# Fitting a minibinder to a partly greasy, partly polar surface

How do you cover a patch of leucine, valine, methionine and aromatic side chains when charged residues and backbone polar groups lie right beside them? Hydrophobic groups gain from leaving water, while polar groups pay for it unless they find a partner. That was the problem posed by our target, a molybdenum cofactor oxidoreductase dimerisation domain-containing protein from an Anaerolineae bacterium.

The target sequence: MAPTSTIVYPEQGALLDDRFVLVWGLAQDGWGVDRVDVSLDGGMTWDAALLGDAARDLLDSLGVPGVPPDDVVWAIQLEAASFHLAIRSRATDLADNSEPLRAPVRATVAHVSYWLPLMLEQR

The starting design, a helical minibinder of 70 residues: NEGPLPLTKENIKKYLSYSELQRIVRRVAREVSEEVPGDDEAEFKETMMRKLRRAVREAMEEKRRERARQ

Here is the predicted structure of the unmutated complex.
Amino acid sequence: MAPTSTIVYPEQGALLDDRFVLVWGLAQDGWGVDRVDVSLDGGMTWDAALLGDAARDLLDSLGVPGVPPDDVVWAIQLEAASFHLAIRSRATDLADNSEPLRAPVRATVAHVSYWLPLMLEQR
Amino acid sequence: NEGPLPLTKENIKKYLSYSELQRIVRRVAREVSEEVPGDDEAEFKETMMRKLRRAVREAMEEKRRERARQ
Repeated sequence: MAPTSTIVYPEQGALLDDRFVLVWGLAQDGWGVDRVDVSLDGGMTWDAALLGDAARDLLDSLGVPGVPPDDVVWAIQLEAASFHLAIRSRATDLADNSEPLRAPVRATVAHVSYWLPLMLEQR
Repeated sequence: NEGPLPLTKENIKKYLSYSELQRIVRRVAREVSEEVPGDDEAEFKETMMRKLRRAVREAMEEKRRERARQ
């Protein structure tokens, strides 16, 4: 009944080298997927991902391999506002049913430009 | 004896390349992620900063010692 989404990237516990974070995955529904919303902050703010051909075009431009040919693909790049990310996806189908929230995928921004200024601050 | 190197931007640039510094940041981030619960951002940041400052200073000191042997 409810649609589903799966985060393919990033994996749980990923260390991310860029403050512009790629999030992509797959979605399924018997009524058709209308949208997939993505949050980096555990569901406080959400942005709509690209779906289908637009998502595949983004992933192709970034050189992402192994994208399944027959599934609904979604993808988005977001600027991380925090170093510690709680990534969620939420699919909504054409009948306006939304996926229940699940545990987030956790990832960490491990980029020098983010941490170097903080490291040099004195307490 | 040389004494501890101050943790400054100038000293970091003097002894460490960008790639070496990035490698240190990744290693420390992995360690902290394994040790600190994912929901405590303040504890994560504090632990990360403490370990990162220590790791960077140690790396600079090692480079200084290495150059002194050459």

Every structure and outcome here came from a computational prediction, and none was confirmed by experiment. Each variant carried replacements in the binder and was compared with the running best, initially the starting design.

## V25Y and M49R

The predicted consequence of V25Y with M49R was weakened binding. In the binder's second helix, V25 had rested against target A110, V112 and W115, and the larger tyrosine lost A110. In the third helix, R49 gave up methionine's contacts with target W115 and M119. It hydrogen-bonded to the target backbone, but brought its positive charge near target R123. Either lost packing or repulsion could have been responsible.

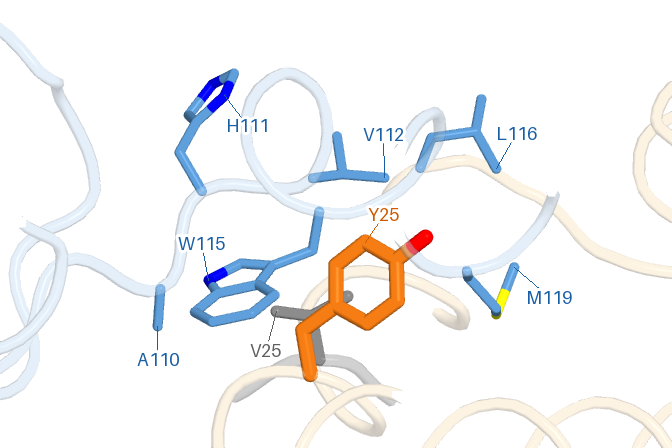
V25Y, with the old side chain in gray, the new in orange, and target residues including A110, V112 and W115 in blue. The close-ups each come from a single predicted structure, whose polar contacts are dashed; only those that persist from model to model count as bonds in the text.

## D39E and F44M

One would have expected the D39E and F44M variant to bind about as tightly as the running best. At loop position 39, glutamate kept aspartate's salt bridge to target R106. In the third helix, M44 retained target F83 and H84 but lost the ring's contacts with T108 and W115. New contacts between binder L7 and target E121 may have compensated. Neither replacement was kept.

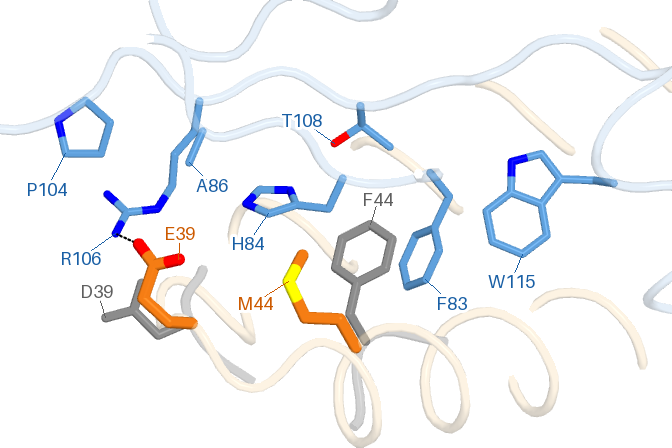
F44M and D39E, with target F83, H84, R106, T108 and W115.

## R30H and M48K

Next came R30H with M48K, and the result was modelled as a looser binder than the running best. In the second helix, H30 scarcely reached target L15, where arginine had packed. In the third, K48 kept methionine's contact with target W115, reached F83 and hydrogen-bonded to H84, while neighbouring binder residues lost some packing. Perhaps placing a charge among aromatic rings cost more than the hydrogen bond repaid.

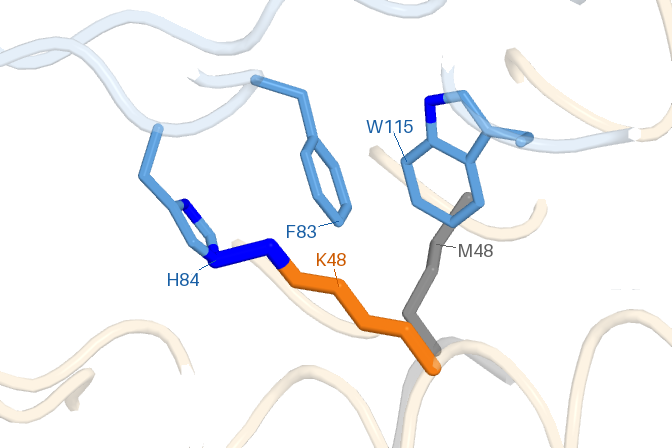
M48K beside target F83, H84 and W115.

## R30A and M49K

What R30A and M49K did, basically, was leave predicted binding about where it was. A30 lost most of the contact with target L15. K49 let go of target W115 and M119, but kept L118 and formed a salt bridge with E121. That pairing, which the earlier arginine had not made, may have offset the lost packing. The starting design stayed in place.

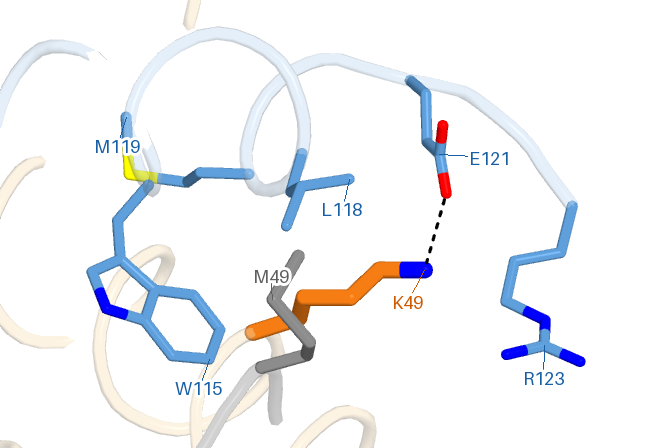
M49K among target W115, L118, M119, E121 and R123.

## K9L and L21F

The computed consequence of K9L with L21F was weaker binding. In the first helix, K9 had lain against target L120, which leucine only grazed. In the second, F21 added target L116 and M119 to the existing V112 contact, while binder V25 lost V112. So a wider hydrophobic reach did not guarantee an improvement, although we could not tell which replacement did the harm.

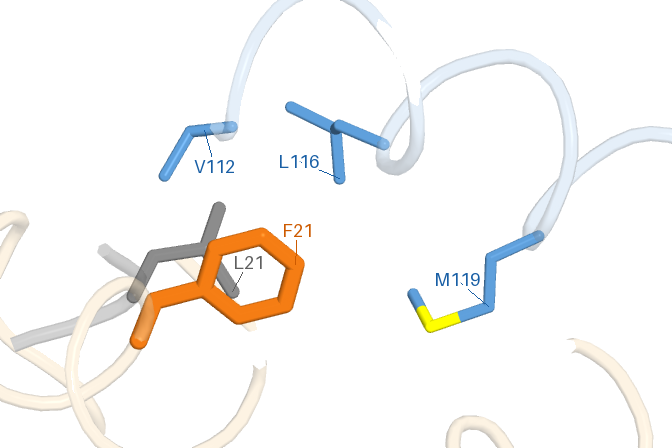
L21F with target V112, L116 and M119.

## L7F and K45P

With L7F and K45P, one would have expected far weaker binding than with the running best. Loop residue L7 had only brushed target M119 and L120, whereas K45 had packed against target F83 and L118. The variant could not be placed reliably, so there were no new contacts to read. Proline lacks the backbone hydrogen that a helix uses for bonding, which made disruption of the third helix a plausible cause.

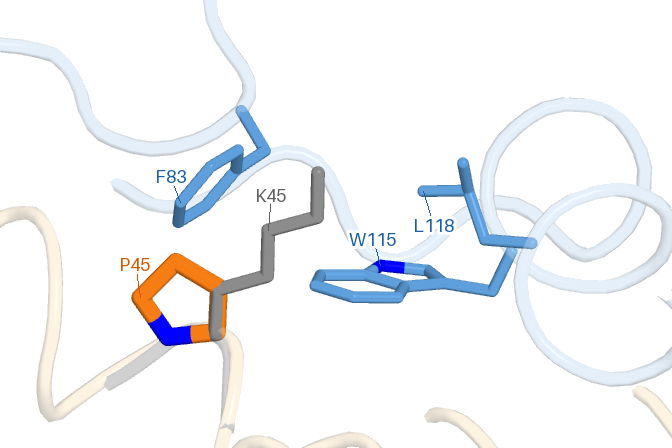
K45P with target F83, W115 and L118.

## E46W and R53W

The pair under evaluation was E46W and R53W, and the binder was predicted to be about as tight as the running best. Both sat in the third helix, where position 46 had no stable target contact before or after. W53 stayed against target M119 but lost arginine's hydrogen bonds to the backbone of M119 and E121. The large rings brought no net benefit and were not kept.

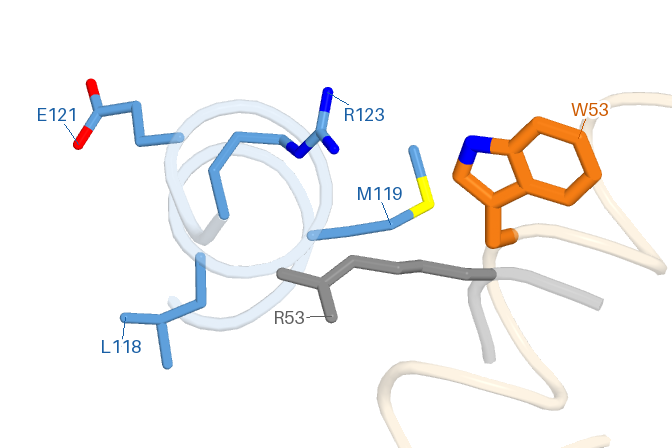
R53W near target L118, M119, E121 and R123.

## R26V and S33V

What R26V and S33V did was boost predicted binding, and this variant became the running best. Both lay in the second helix. R26 had made a salt bridge with target D17 and a hydrogen bond to the backbone of target L15, and valine surrendered both. V33, like serine, only skimmed target L15 and T108. Elsewhere, binder L7 settled against target M119.

These contacts did not readily explain the gain. Possibly arginine's polar interactions had barely repaid the cost of immobilising it and stripping away its water.

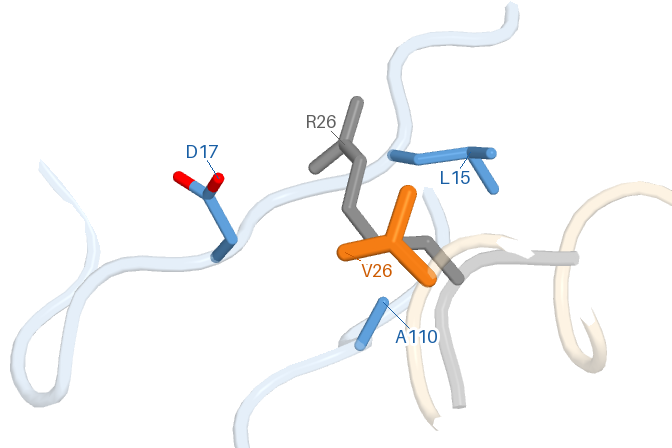
R26V with target L15, D17 and A110.

## K9S and R30H

The consequence of K9S with R30H was a drop in predicted binding. The short serine hardly reached target L120, where lysine had packed, and binder L21 lost target L116. This time H30 maintained arginine's contact with target L15. That pointed tentatively to position 9, although H30 had now appeared in two weaker variants.

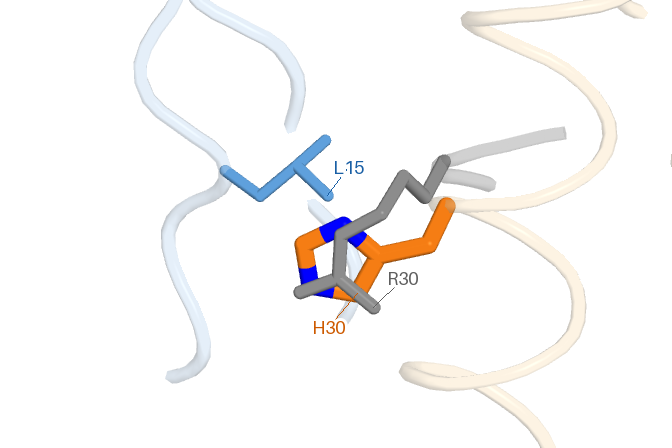
R30H beside target L15.

## L7F and Q22V

One would have expected the L7F and Q22V variant to bind more tightly than the running best, and both replacements were carried forward. In the second helix, Q22 had hydrogen-bonded to the backbone of target A110 and V112 and packed against H111 and V112. Valine kept only the V112 packing. F7 made less contact with target M119 than leucine had.

So where did the gain come from? The binder shifted on the target, bringing its K9 against target M119 and E121, and its I12 against M119. This closer engagement of the first helix may have outweighed the contacts lost along the second.

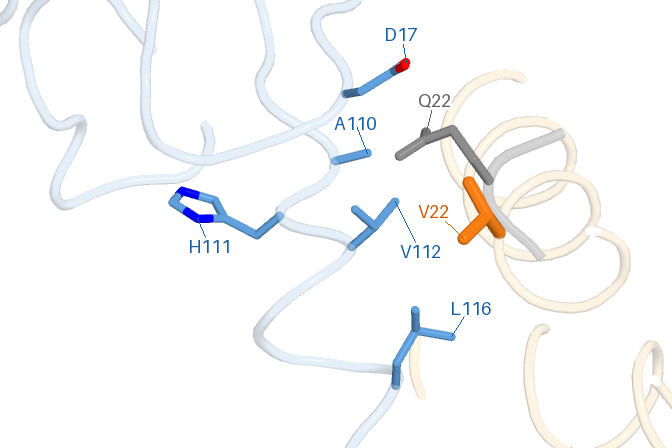
Q22V with target residues including A110, H111 and V112.

## F7I and G38P

It was then the turn of F7I with G38P, which gave a far looser binder in the prediction. I7, like phenylalanine, only grazed target M119. In the loop before the third helix, the backbone of G38 had hydrogen-bonded to target H84, and proline substituted simple packing. Binder K9 also lost target M119 and E121. The loop may have needed glycine's flexibility or its backbone hydrogen bond.

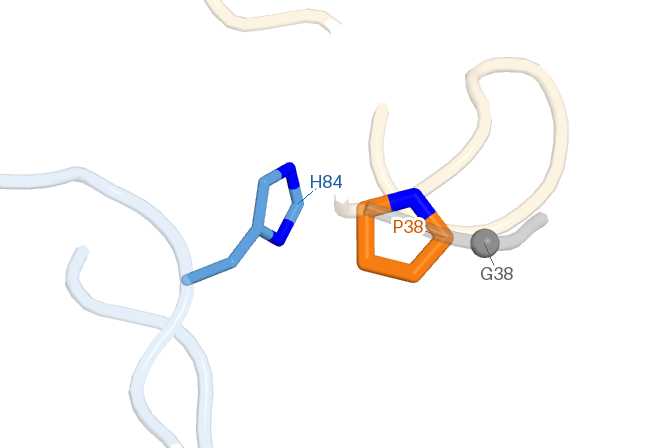
G38P next to target H84.

## V25I and R53K

Essentially, V25I and R53K left computed binding as it was. I25 preserved valine's contacts with target V112 and W115 and added L116. By now position 53 had no persistent target contact, with either arginine or lysine. These conservative replacements appeared tolerated, but the running best did not change.

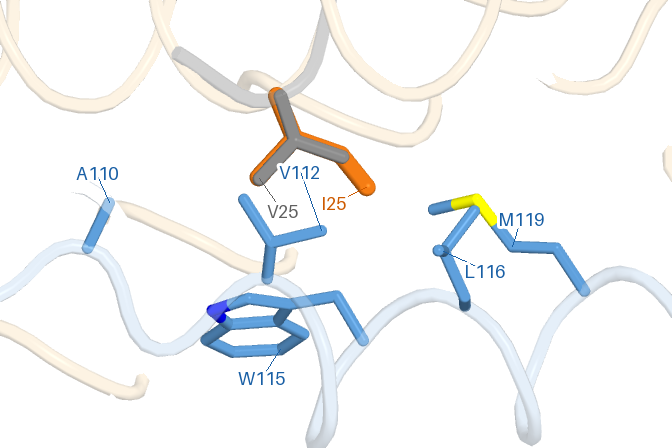
V25I among target residues including V112, W115 and L116.

## P6R and V22Q

The predicted consequence of P6R with V22Q was greatly weakened binding. Loop position 6 made no lasting target contact in either form. The restored glutamine recovered its hydrogen bonds to the backbone of target A110 and V112, but the binder shifted: its K9 lost target M119 and E121, and its I12 lost M119. Those hydrogen bonds may have held the binder in a less favourable position.

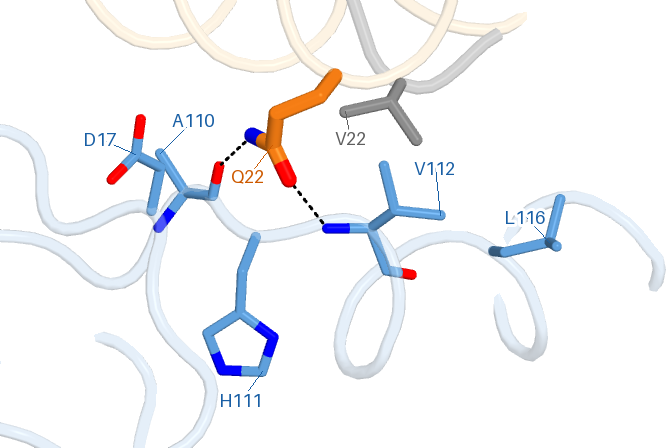
V22Q with target residues including A110, H111 and V112.

## V22Q and E41A

One would have expected the V22Q and E41A variant to bind far more weakly than the running best. Q22 again bonded to the target backbone, and the binder again shifted, losing the same first-helix contacts. In the third helix, E41 had packed against target S82 and F83 and hydrogen-bonded to H84 and the backbone of F83 and H84. Alanine could make none of those side-chain bonds, but its cost could not be separated from that of V22Q.

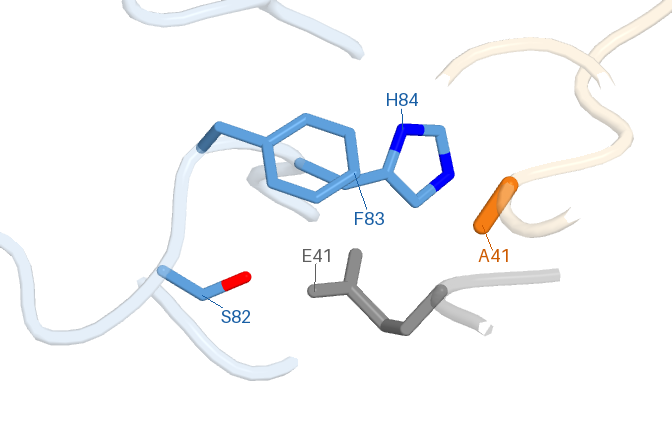
E41A beside target S82, F83 and H84.

## K9D and M48V

When K9D and M48V were evaluated, the result was a far looser predicted binder. K9 had stretched along target M119, L120 and E121 and hydrogen-bonded to the E121 backbone, while M48 had leaned on target W115. No trustworthy arrangement emerged for the variant. A short acid near target E121 might have been repelled, and valine has less reach than methionine and suits a helix less well.

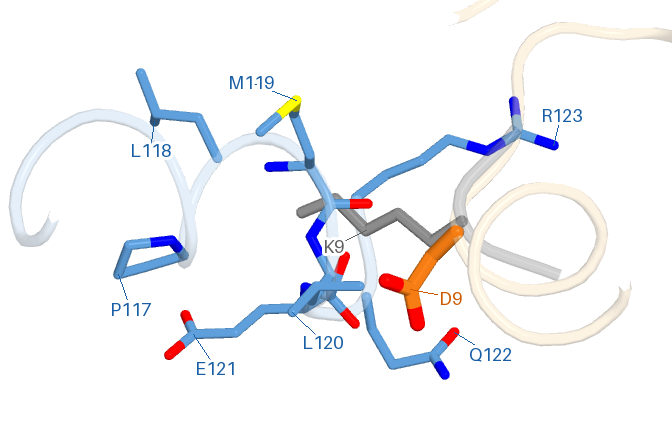
K9D, with the variant laid onto the earlier design's pose, near target M119, L120 and E121.

## V22Q and L52M

What V22Q and L52M did was sharply reduce modelled binding. In the third helix, M52 touched target W115 and M119 just as leucine had. Q22 once more regained its bonds to the target backbone as the binder shifted and its K9 and I12 left target M119. The same pattern with three different partners made glutamine the likely culprit, though it was never tested alone.

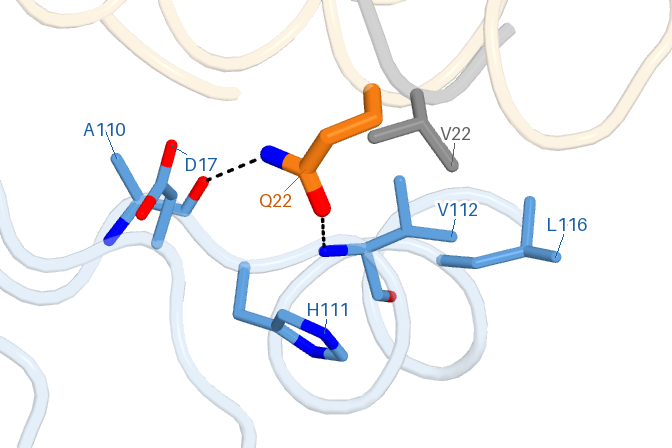
V22Q shown with target D17, A110, H111, V112 and L116.

## K9R and D40M

The expected consequence of K9R with D40M was much weaker binding. Arginine kept the positive charge and the contact with target L120, but lost lysine's interactions with M119 and E121. Loop residue D40 had only brushed target H84, and methionine found no regular partner. The binder shifted and its I12 lost target M119, even with V22 present. This suggested that lysine's shape mattered as well as its charge.

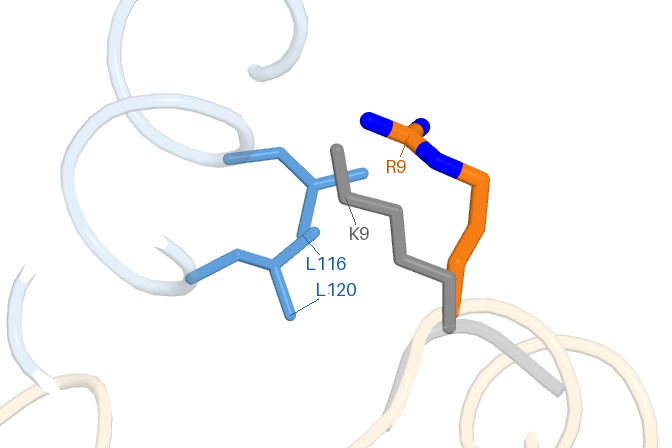
K9R, with the old binder laid onto the new pose, beside target L116 and L120.

## L7F, Q22V, R26V and S33V together

The overall best design carried these four replacements. It was predicted to bind far better than the start, with a confidently modelled interface.

Its sequence: NEGPLPFTKENIKKYLSYSELVRIVVRVAREVVEEVPGDDEAEFKETMMRKLRRAVREAMEEKRRERARQ

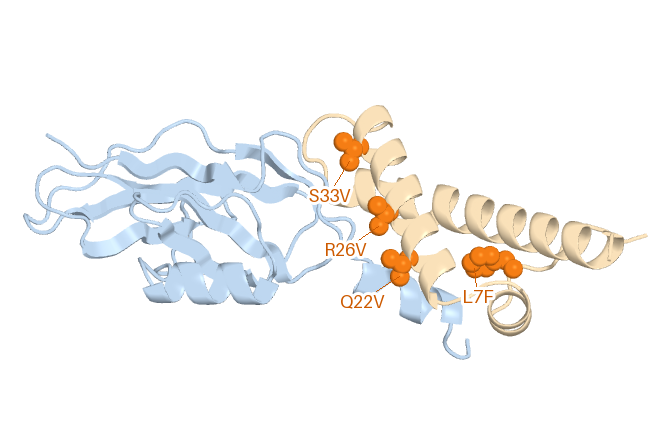
The whole final complex, with the target in pale blue, the binder in pale orange and the side chains that differ from the start as orange spheres.

So what did this target want? The predictions favoured hydrophobic cover for its helical stretch from V112 to L120, supplied by binder I12, Y18, L21, V22, V25, M48, M49 and L52. They favoured valine over glutamine at binder position 22 and accepted valine or isoleucine at 25. Valines at 26 and 33 helped as a pair, while F7 was never shown to help by itself. Lysine seemed best suited to position 9, where it both packed and reached the target backbone.

Around target F83 and H84, the favoured design kept glycine at 38, a hydrogen-bonding glutamate at 41 and a large hydrophobic residue at 44, with binder K45 bonding to target Y114.

With the caution that replacements always came in pairs, the predictions argued against proline at binder positions 38 and 45, tyrosine at 25, lysine at 48, and replacing K9. Above all, they favoured keeping the binder's first helix seated against target M119 through E121, even at the price of attractive hydrogen bonds elsewhere.